Mutating a nanobody against a DUF4145 domain-containing protein

The target is a DUF4145 domain-containing protein from Monodopsidaceae: MVKLGAAIAAIFKFLTSPTYAKNDYELAIKTSKDLEHLLEQEWGADGKGLHEKITWVQHSDSPLPDDLMRRMRFLATIRNKLIHDITYTRIEDRARFIETFERSKRELHAILVKRGKKPGPDCAIM

The starting nanobody, numbered sequentially along its chain, is: QVQLVESGGGLVQAEGSLRLSCLVSGDISFNNAMGWYRQAPGKQREFVARITRSGILNYADSVRGRFTISKDNSKKTLYLQMGSLQPEDTAVYYCRLSYNGSYWGQGTQVTVSS

Computed backbone of the complex, before any changes:
């Protein structure tokens, strides 16, 4: 159900308080996929994973603020450690991880609002 | 299965116009980000224009003011209106749909002669 767009994600926020998976692997994977989808659909980002998509946007016509990119890379790094480092089996500061994700999403949405984003169907110009 | 089919390419003289079309077929919502890219012989594929999922339009600097991207949701068709064409616009033009990665069309050749 991740094919719902970034505008749809904003709508879901007002309907419920988010509940996050208790399993740290699930949490890290789902939050990275959420940010990847947003960058892909609203910035046209390409790349295999979250780090690569952040880099794509960094070198694009519309780079993101440095602090925002750094926060998202922090999330991507933790997700990659959980996946690839056999000794890294939990998120040390889960509350900070979640806060960093939520702040990153709010900032991305704020940028989209400034760009004149309209909720609803695709634009048809003919 | 998602399929993209471009059409509308051809040979045109400099300062002329063309409209490219990209028909999307298959079992997919037509609200994902879509765009146009192009590749000239011996060059890397480059971005031309995009409509984001939220409806924001982006253009490469080289085409801004001359090209217009648009969608027709009822026809599931993406368009690129190309005006004031120059020989440098000669390329194969590709339609892109962003959905868990990228879907690409086969491309349509645009050739602009002097």
């Amino acid at each position: 159900m991740v094919k719902l767009g970034a505008a749809i994600a904003a709508i879901f926020k007002f309907l419920t308080s988010p509940t996050y998976a208790k399993n740290d692997y699930e949490l890290a994977i789902k939050t990275s996929k959420d940010l990847e989808h947003l960058l892909e659909q609203e910035w046209g980002a390409d790349g295999k994973g979250l780090h690569e998509k952040i880099t794509w946007v960094q070198h694009s016509d519309s780079p993101l603020p440095d602090d925002l990119m750094r926060r998202m890379r922090f999330l991507a790094t933790i997700r990659n450690k959980l996946i690839h480092d056999i000794t890294y089996t939990r998120i040390e500061d889960r509350a900070r991880f979640i806060e960093t994700f939520e702040r990153s999403k709010r900032e991305l949405h704020a940028i989209l609002v400034k760009r004149g984003k309209k909720p609803g169907p695709d634009c048809a110009i003919m | 299965q998602v399929q993209l089919v471009e059409s509308g390419g051809g040979l045109v003289q400099a300062e002329g116009s063309l409209r490219l079309s990209c028909l999307v077929s298959g079992d997919i919502s037509f609200n994902n980000a879509m765009g146009w890219y192009r590749q000239a012989p011996g060059k890397q594929r480059e971005f031309v224009a995009r409509i984001t999922r939220s409806g924001i339009l982006n253009y490469a600097d080289s085409v801004r003011g001359r090209f217009t991207i648009s969608k027709d949701n009822s026809k599931k068709t993406l368009y690129l209106q190309m005006g004031s064409l120059q020989p440098e616009d000669t390329a194969v033009y590709y339609c892109r749909l962003s959905y868990n990665g990228s879907y690409w069309g086969q491309g349509t050749q645009v050739t602009v002669s002097s």

All structures and binding outcomes here are computed predictions, not experimental measurements.

What does S to V at position 54 do, given that this CDR2 serine hydrogen bonds to target E42 through both side chain and backbone? Predicted affinity decreases sharply, and no reliable pose emerges. Valine lacks the hydroxyl, on which the starting interface may depend.

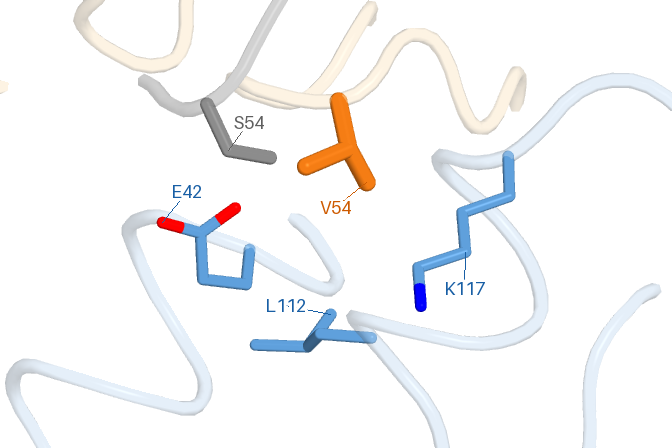
S to V at position 54 near target E42, with the old side chain gray, the new one orange and target residues blue. Each close-up shows one of several predicted models, with close polar atoms joined by dashes; the description keeps to bonds found in a majority of the models.

What about A to V at position 33, where the CDR1 alanine rests against target Q41 and makes a backbone hydrogen bond to it? The mutation is predicted to diminish binding. The pose is uncertain, but valine's branching close to the backbone may fit poorly here.

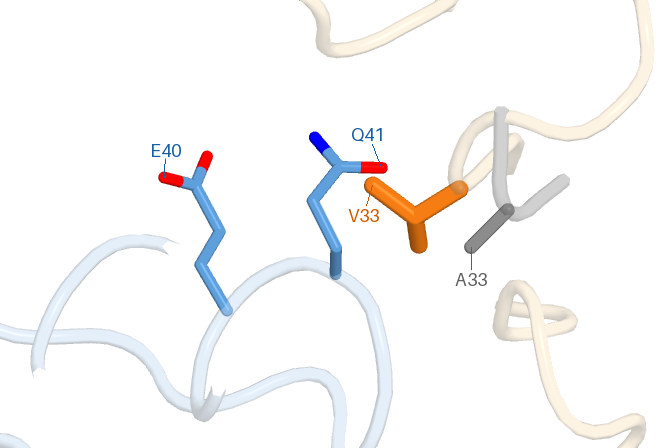
A to V at position 33, beside target E40 and Q41.

Do L to M at position 57 and N to S at position 100 matter, when the leucine has no stable target contact and the asparagine only grazes target E40? Together they lower predicted affinity. With no dependable pose, the cause is unclear.

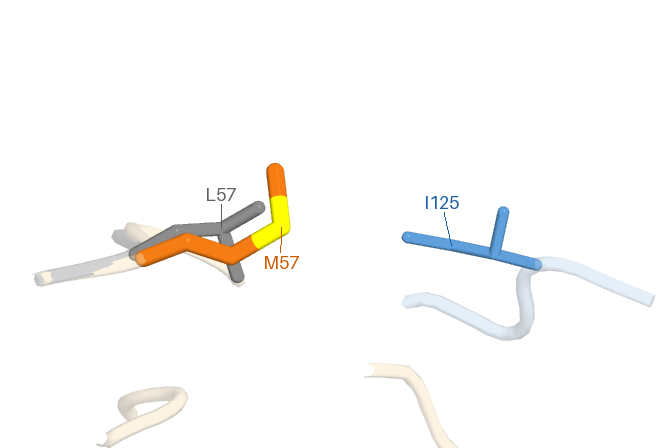
L to M at position 57, overlaid on the earlier pose near target I125.

How does R to D at position 96 fare, replacing a CDR3 arginine that hydrogen bonds to the backbone of target G44? Predicted affinity falls steeply, leaving the starting design as the running best. The complex cannot be placed confidently, but aspartate cannot donate that bond and may repel nearby target D46.

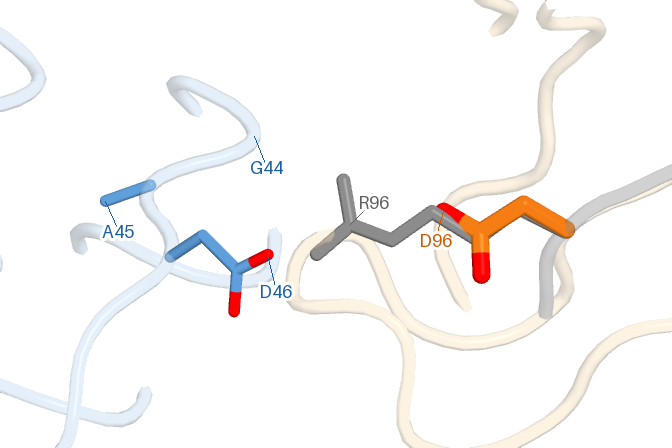
R to D at position 96, overlaid on the earlier pose near target G44 and D46.

What follows from A to F at position 33, again replacing the alanine against target Q41? This step is predicted to boost binding greatly and becomes the running best. Phenylalanine keeps the backbone bond and packs against target Q41, W43 and G44, probably covering surface that valine cannot reach. The pose shifts: binder F47 meets target D61, binder I56 gains target L112 and G116, and binder R50 leaves target G44.

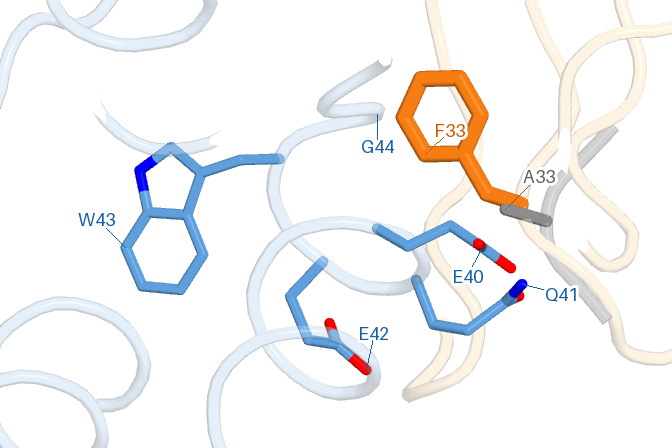
A to F at position 33, with target Q41, W43 and G44.

What comes of N to D at position 32 with I to L at position 51? The asparagine hydrogen bonds to target Q41, while the isoleucine has no regular target partner. Predicted affinity hardly changes, and neither mutation is kept. Binder D32 still touches target Q41 without that bond, and binder L51 meets target M126, so the effects may be small or offsetting.

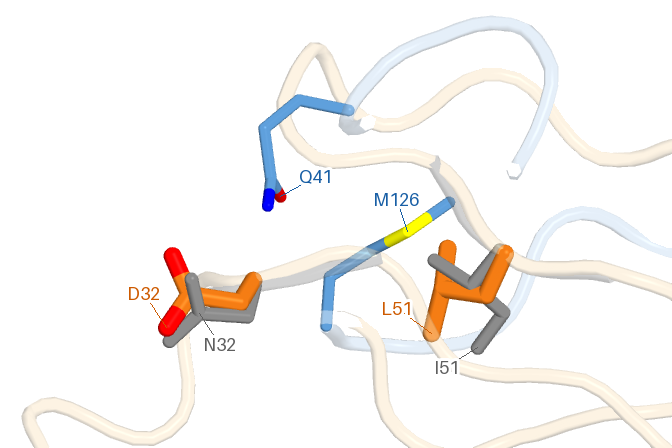
N to D at position 32 and I to L at position 51 near target Q41 and M126, with the old binder overlaid on the new pose.

What does Y to S at position 99 do, where the CDR3 tyrosine merely brushes target E40 and Q41? Predicted affinity increases, and the mutation joins the running best. Serine makes equally little contact, and binder N32 loses its hydrogen bond to target Q41, so the contacts do not explain the gain.

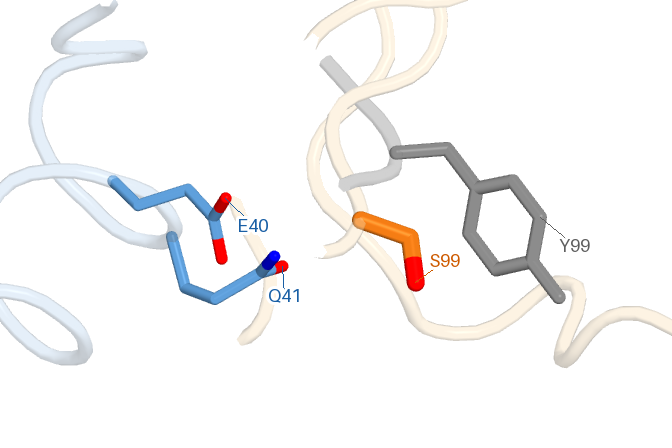
Y to S at position 99, near target E40 and Q41.

How about R to Y at position 96, where arginine both touches and hydrogen bonds to target G44? This is predicted to diminish binding severely. Tyrosine retains both interactions, and new contacts appear elsewhere, including binder S102 against target D46. Losing the positive charge near that aspartate may outweigh the added packing.

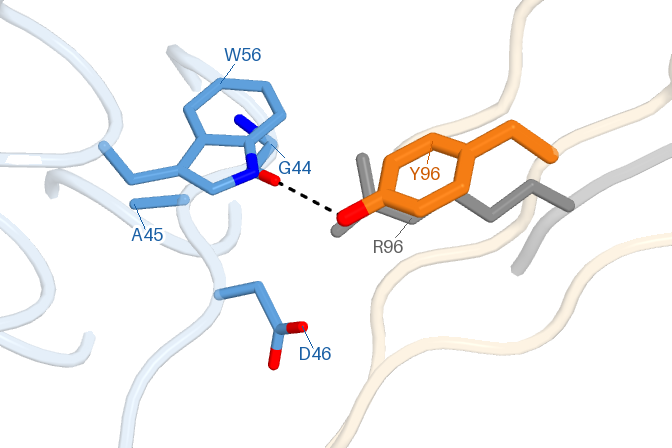
R to Y at position 96, with target G44, D46 and W56.

What does S to V at position 54 do on the present running best, where serine still bonds twice to target E42? Predicted affinity holds about level, and serine stays. Valine keeps the backbone bond and nestles against target A7, I8 and I11. In the shifted pose, this hydrophobic patch may repay the lost hydroxyl bond, so the same mutation costs less than before.

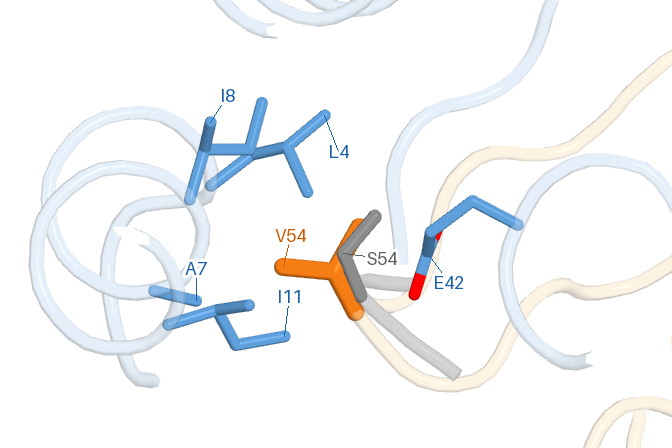
S to V at position 54 near target A7, I8, I11 and E42, with the old binder overlaid on the new pose.

What happens with F to W at position 33 and S to Y at position 99? The phenylalanine covers target Q41, W43 and G44, while the serine skims target E40 and Q41. Predicted affinity decreases. Tryptophan adds target E42, tyrosine stays peripheral, and binder R96 stops packing against target G44. Undoing the earlier gain at position 99 could be responsible, so tryptophan's own effect is unknown.

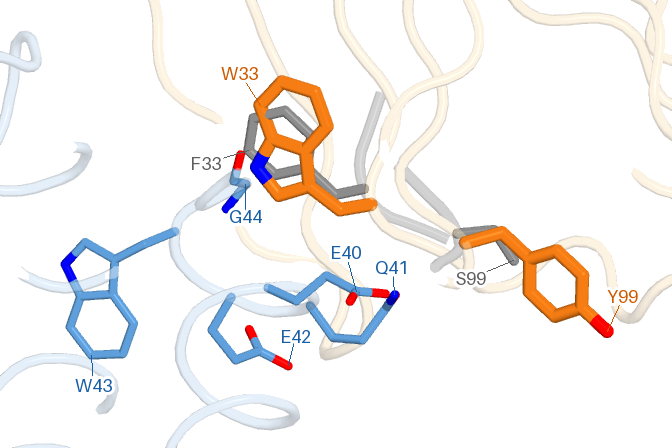
F to W at position 33 and S to Y at position 99, with target E40 through G44.

And S to P at position 98, where serine lies against target E40 and makes a backbone hydrogen bond to target Q41? The step is predicted to diminish binding. Proline touches target E40 and G44, but the bond disappears, and in a shifted pose binder N100 and G101 lose their backbone bonds to target E40. Proline's rigid ring and missing amide hydrogen probably disturb this loop's bonding.

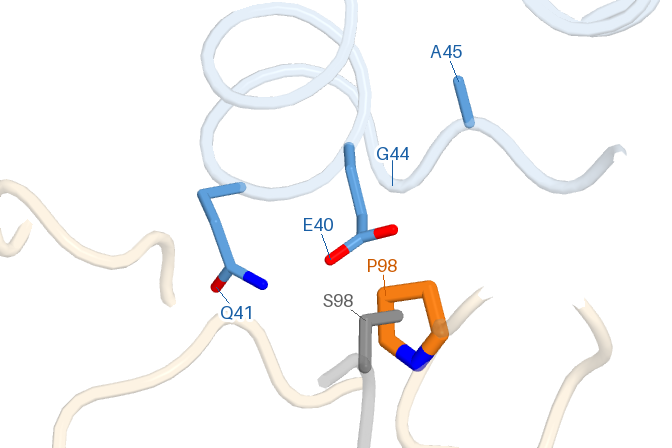
S to P at position 98, with target E40, Q41 and G44.

How does R to K at position 50 play out, where arginine forms a salt bridge with target D61 but sits near the positive target R115? Predicted affinity goes down. Lysine keeps the bridge, but the pose moves: binder N58 bonds to target D61, and binder R96 loses its packing against target G44. Arginine's shape may matter here as well as its charge.

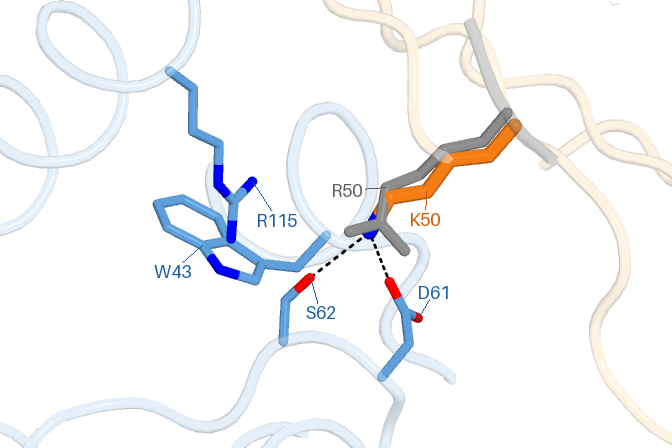
R to K at position 50, with target D61 and R115.

What about I to L at position 56, which leans on target L112 and R115? Predicted binding is essentially unchanged, and isoleucine remains. Leucine keeps only the contact with target L112, suggesting some tolerance in hydrophobic shape.

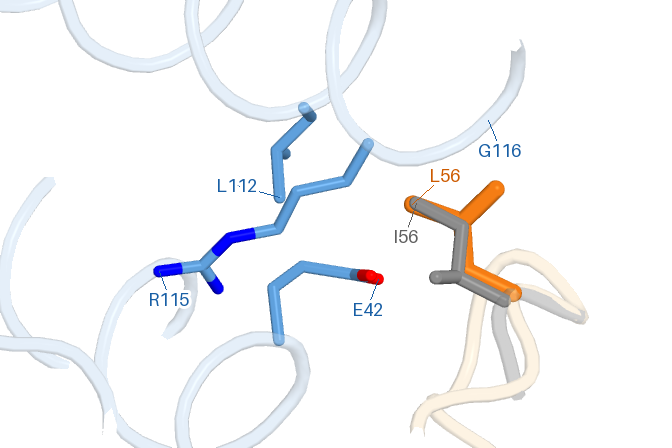
I to L at position 56, with target L112 and R115.

Does F to Y at position 33 alter things, where the ring lies across target Q41, W43 and G44? Predicted affinity stays about the same, so phenylalanine is retained. Tyrosine makes the same contacts, and its hydroxyl appears to add little.

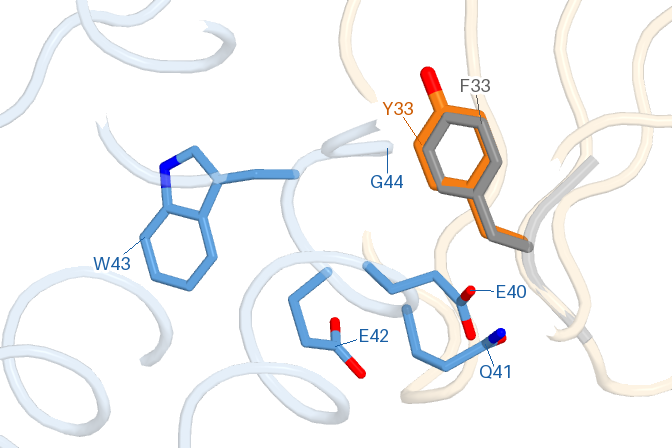
F to Y at position 33, with target Q41, W43 and G44.

What results from N to D at position 58 with R to K at position 96? The asparagine hydrogen bonds to target R115, and the arginine to the backbone of target G44. The pair is predicted to boost binding, and both mutations enter the running best. Binder D58 forms a salt bridge with target R115, while binder K96 keeps the backbone bond and bridges to target D46. Binder R53 and S54 also gain target I11 and I8, respectively. Better charge pairing is the likely reason, though neither mutation can be credited alone.

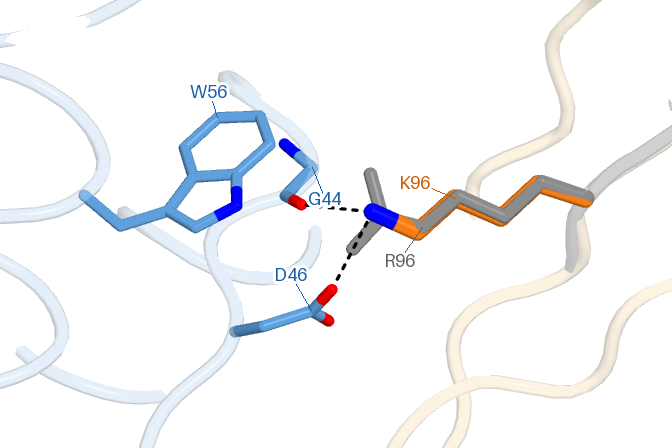
R to K at position 96 near target G44 and D46, with the old binder overlaid on the new pose.

What of F to P at position 33 with S to Y at position 99, replacing the ring on target Q41, W43 and G44 and the serine at the fringe of target E40 and Q41? Predicted affinity drops sharply. Proline reaches only target Q41, the pose shifts, and binder S98 loses its backbone bond to that glutamine. Lost aromatic packing and backbone bonds probably contribute, though the restored tyrosine may too.

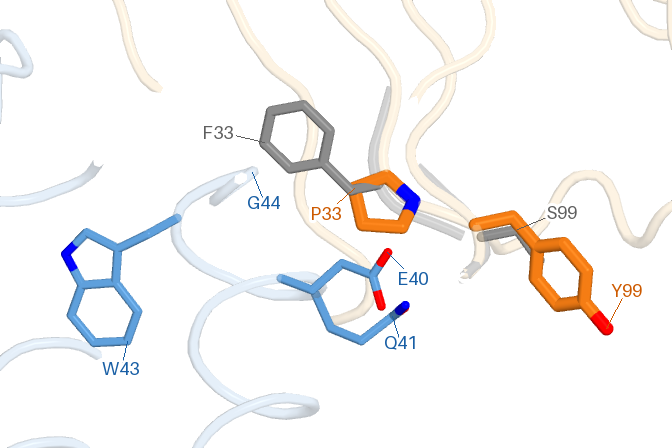
F to P at position 33 and S to Y at position 99, with target E40, Q41, W43 and G44.

How does R to Y at position 53 fare, where arginine touches target I11 and Q41 and pairs backbone to backbone with the latter? Predicted binding shows little change, and the mutation is set aside. Tyrosine preserves those contacts, suggesting that they do not need a positive charge.

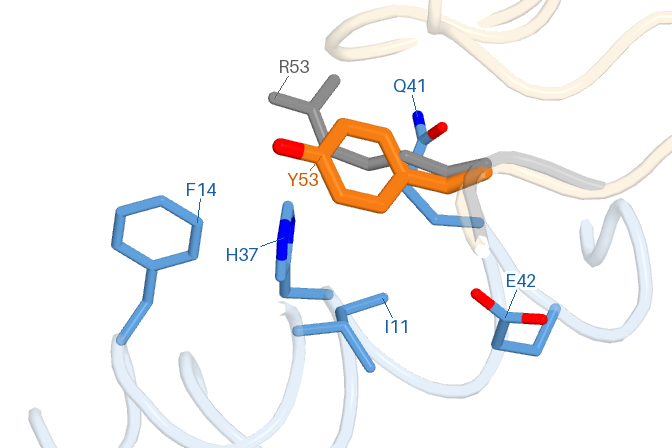
R to Y at position 53, with target I11 and Q41.

What do L to V at position 57 and G to D at position 101 do? The leucine grazes target C123, and the glycine makes a backbone hydrogen bond to target E40. Together they are predicted to diminish binding greatly. Neither new residue holds a lasting target contact, and the shifted CDR2 loses packing against target L4, I8 and I11. Aspartate may repel target E40 or strain the turn, although its effect is not isolated.

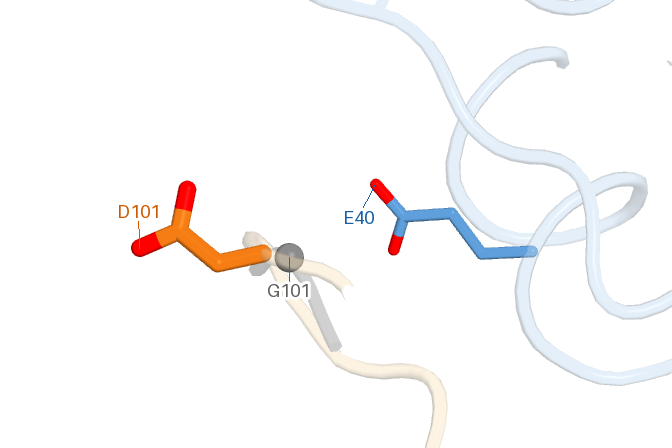
G to D at position 101, near target E40.

The overall best design carries A to F at position 33, N to D at position 58, R to K at position 96 and Y to S at position 99. Its interface is confidently modelled, and its predicted affinity is far above that of the start: QVQLVESGGGLVQAEGSLRLSCLVSGDISFNNFMGWYRQAPGKQREFVARITRSGILDYADSVRGRFTISKDNSKKTLYLQMGSLQPEDTAVYYCKLSSNGSYWGQGTQVTVSS

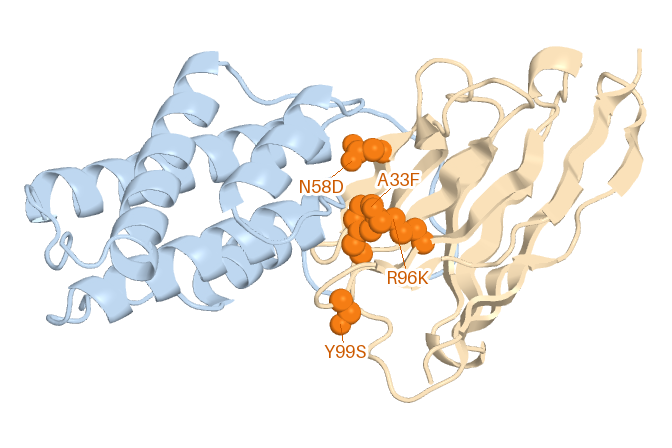
The final complex, with the target pale blue, the binder pale orange and side chains that differ from the start as orange spheres.

Against this target, the predictions favor a binder that grips the stretch from E40 to D46. They favor phenylalanine or tyrosine at binder position 33, over target Q41, W43 and G44, and a positive side chain at position 96, near target D46. Binder T52 and S54 supply hydroxyls for target E42, while binder residues 53, 98, 100 and 101 make backbone bonds to target E40 or Q41. Around this core, the favored design has isoleucine or leucine at position 56 against target L112, arginine at 50 facing target D61, aspartate at 58 facing target R115, and serine rather than tyrosine at 99.

The predictions argue against valine at binder position 33, lysine at 50, aspartate or tyrosine at 96, and proline at 98. Proline at 33 and aspartate at 101 are also suspect, though each appears only alongside another mutation.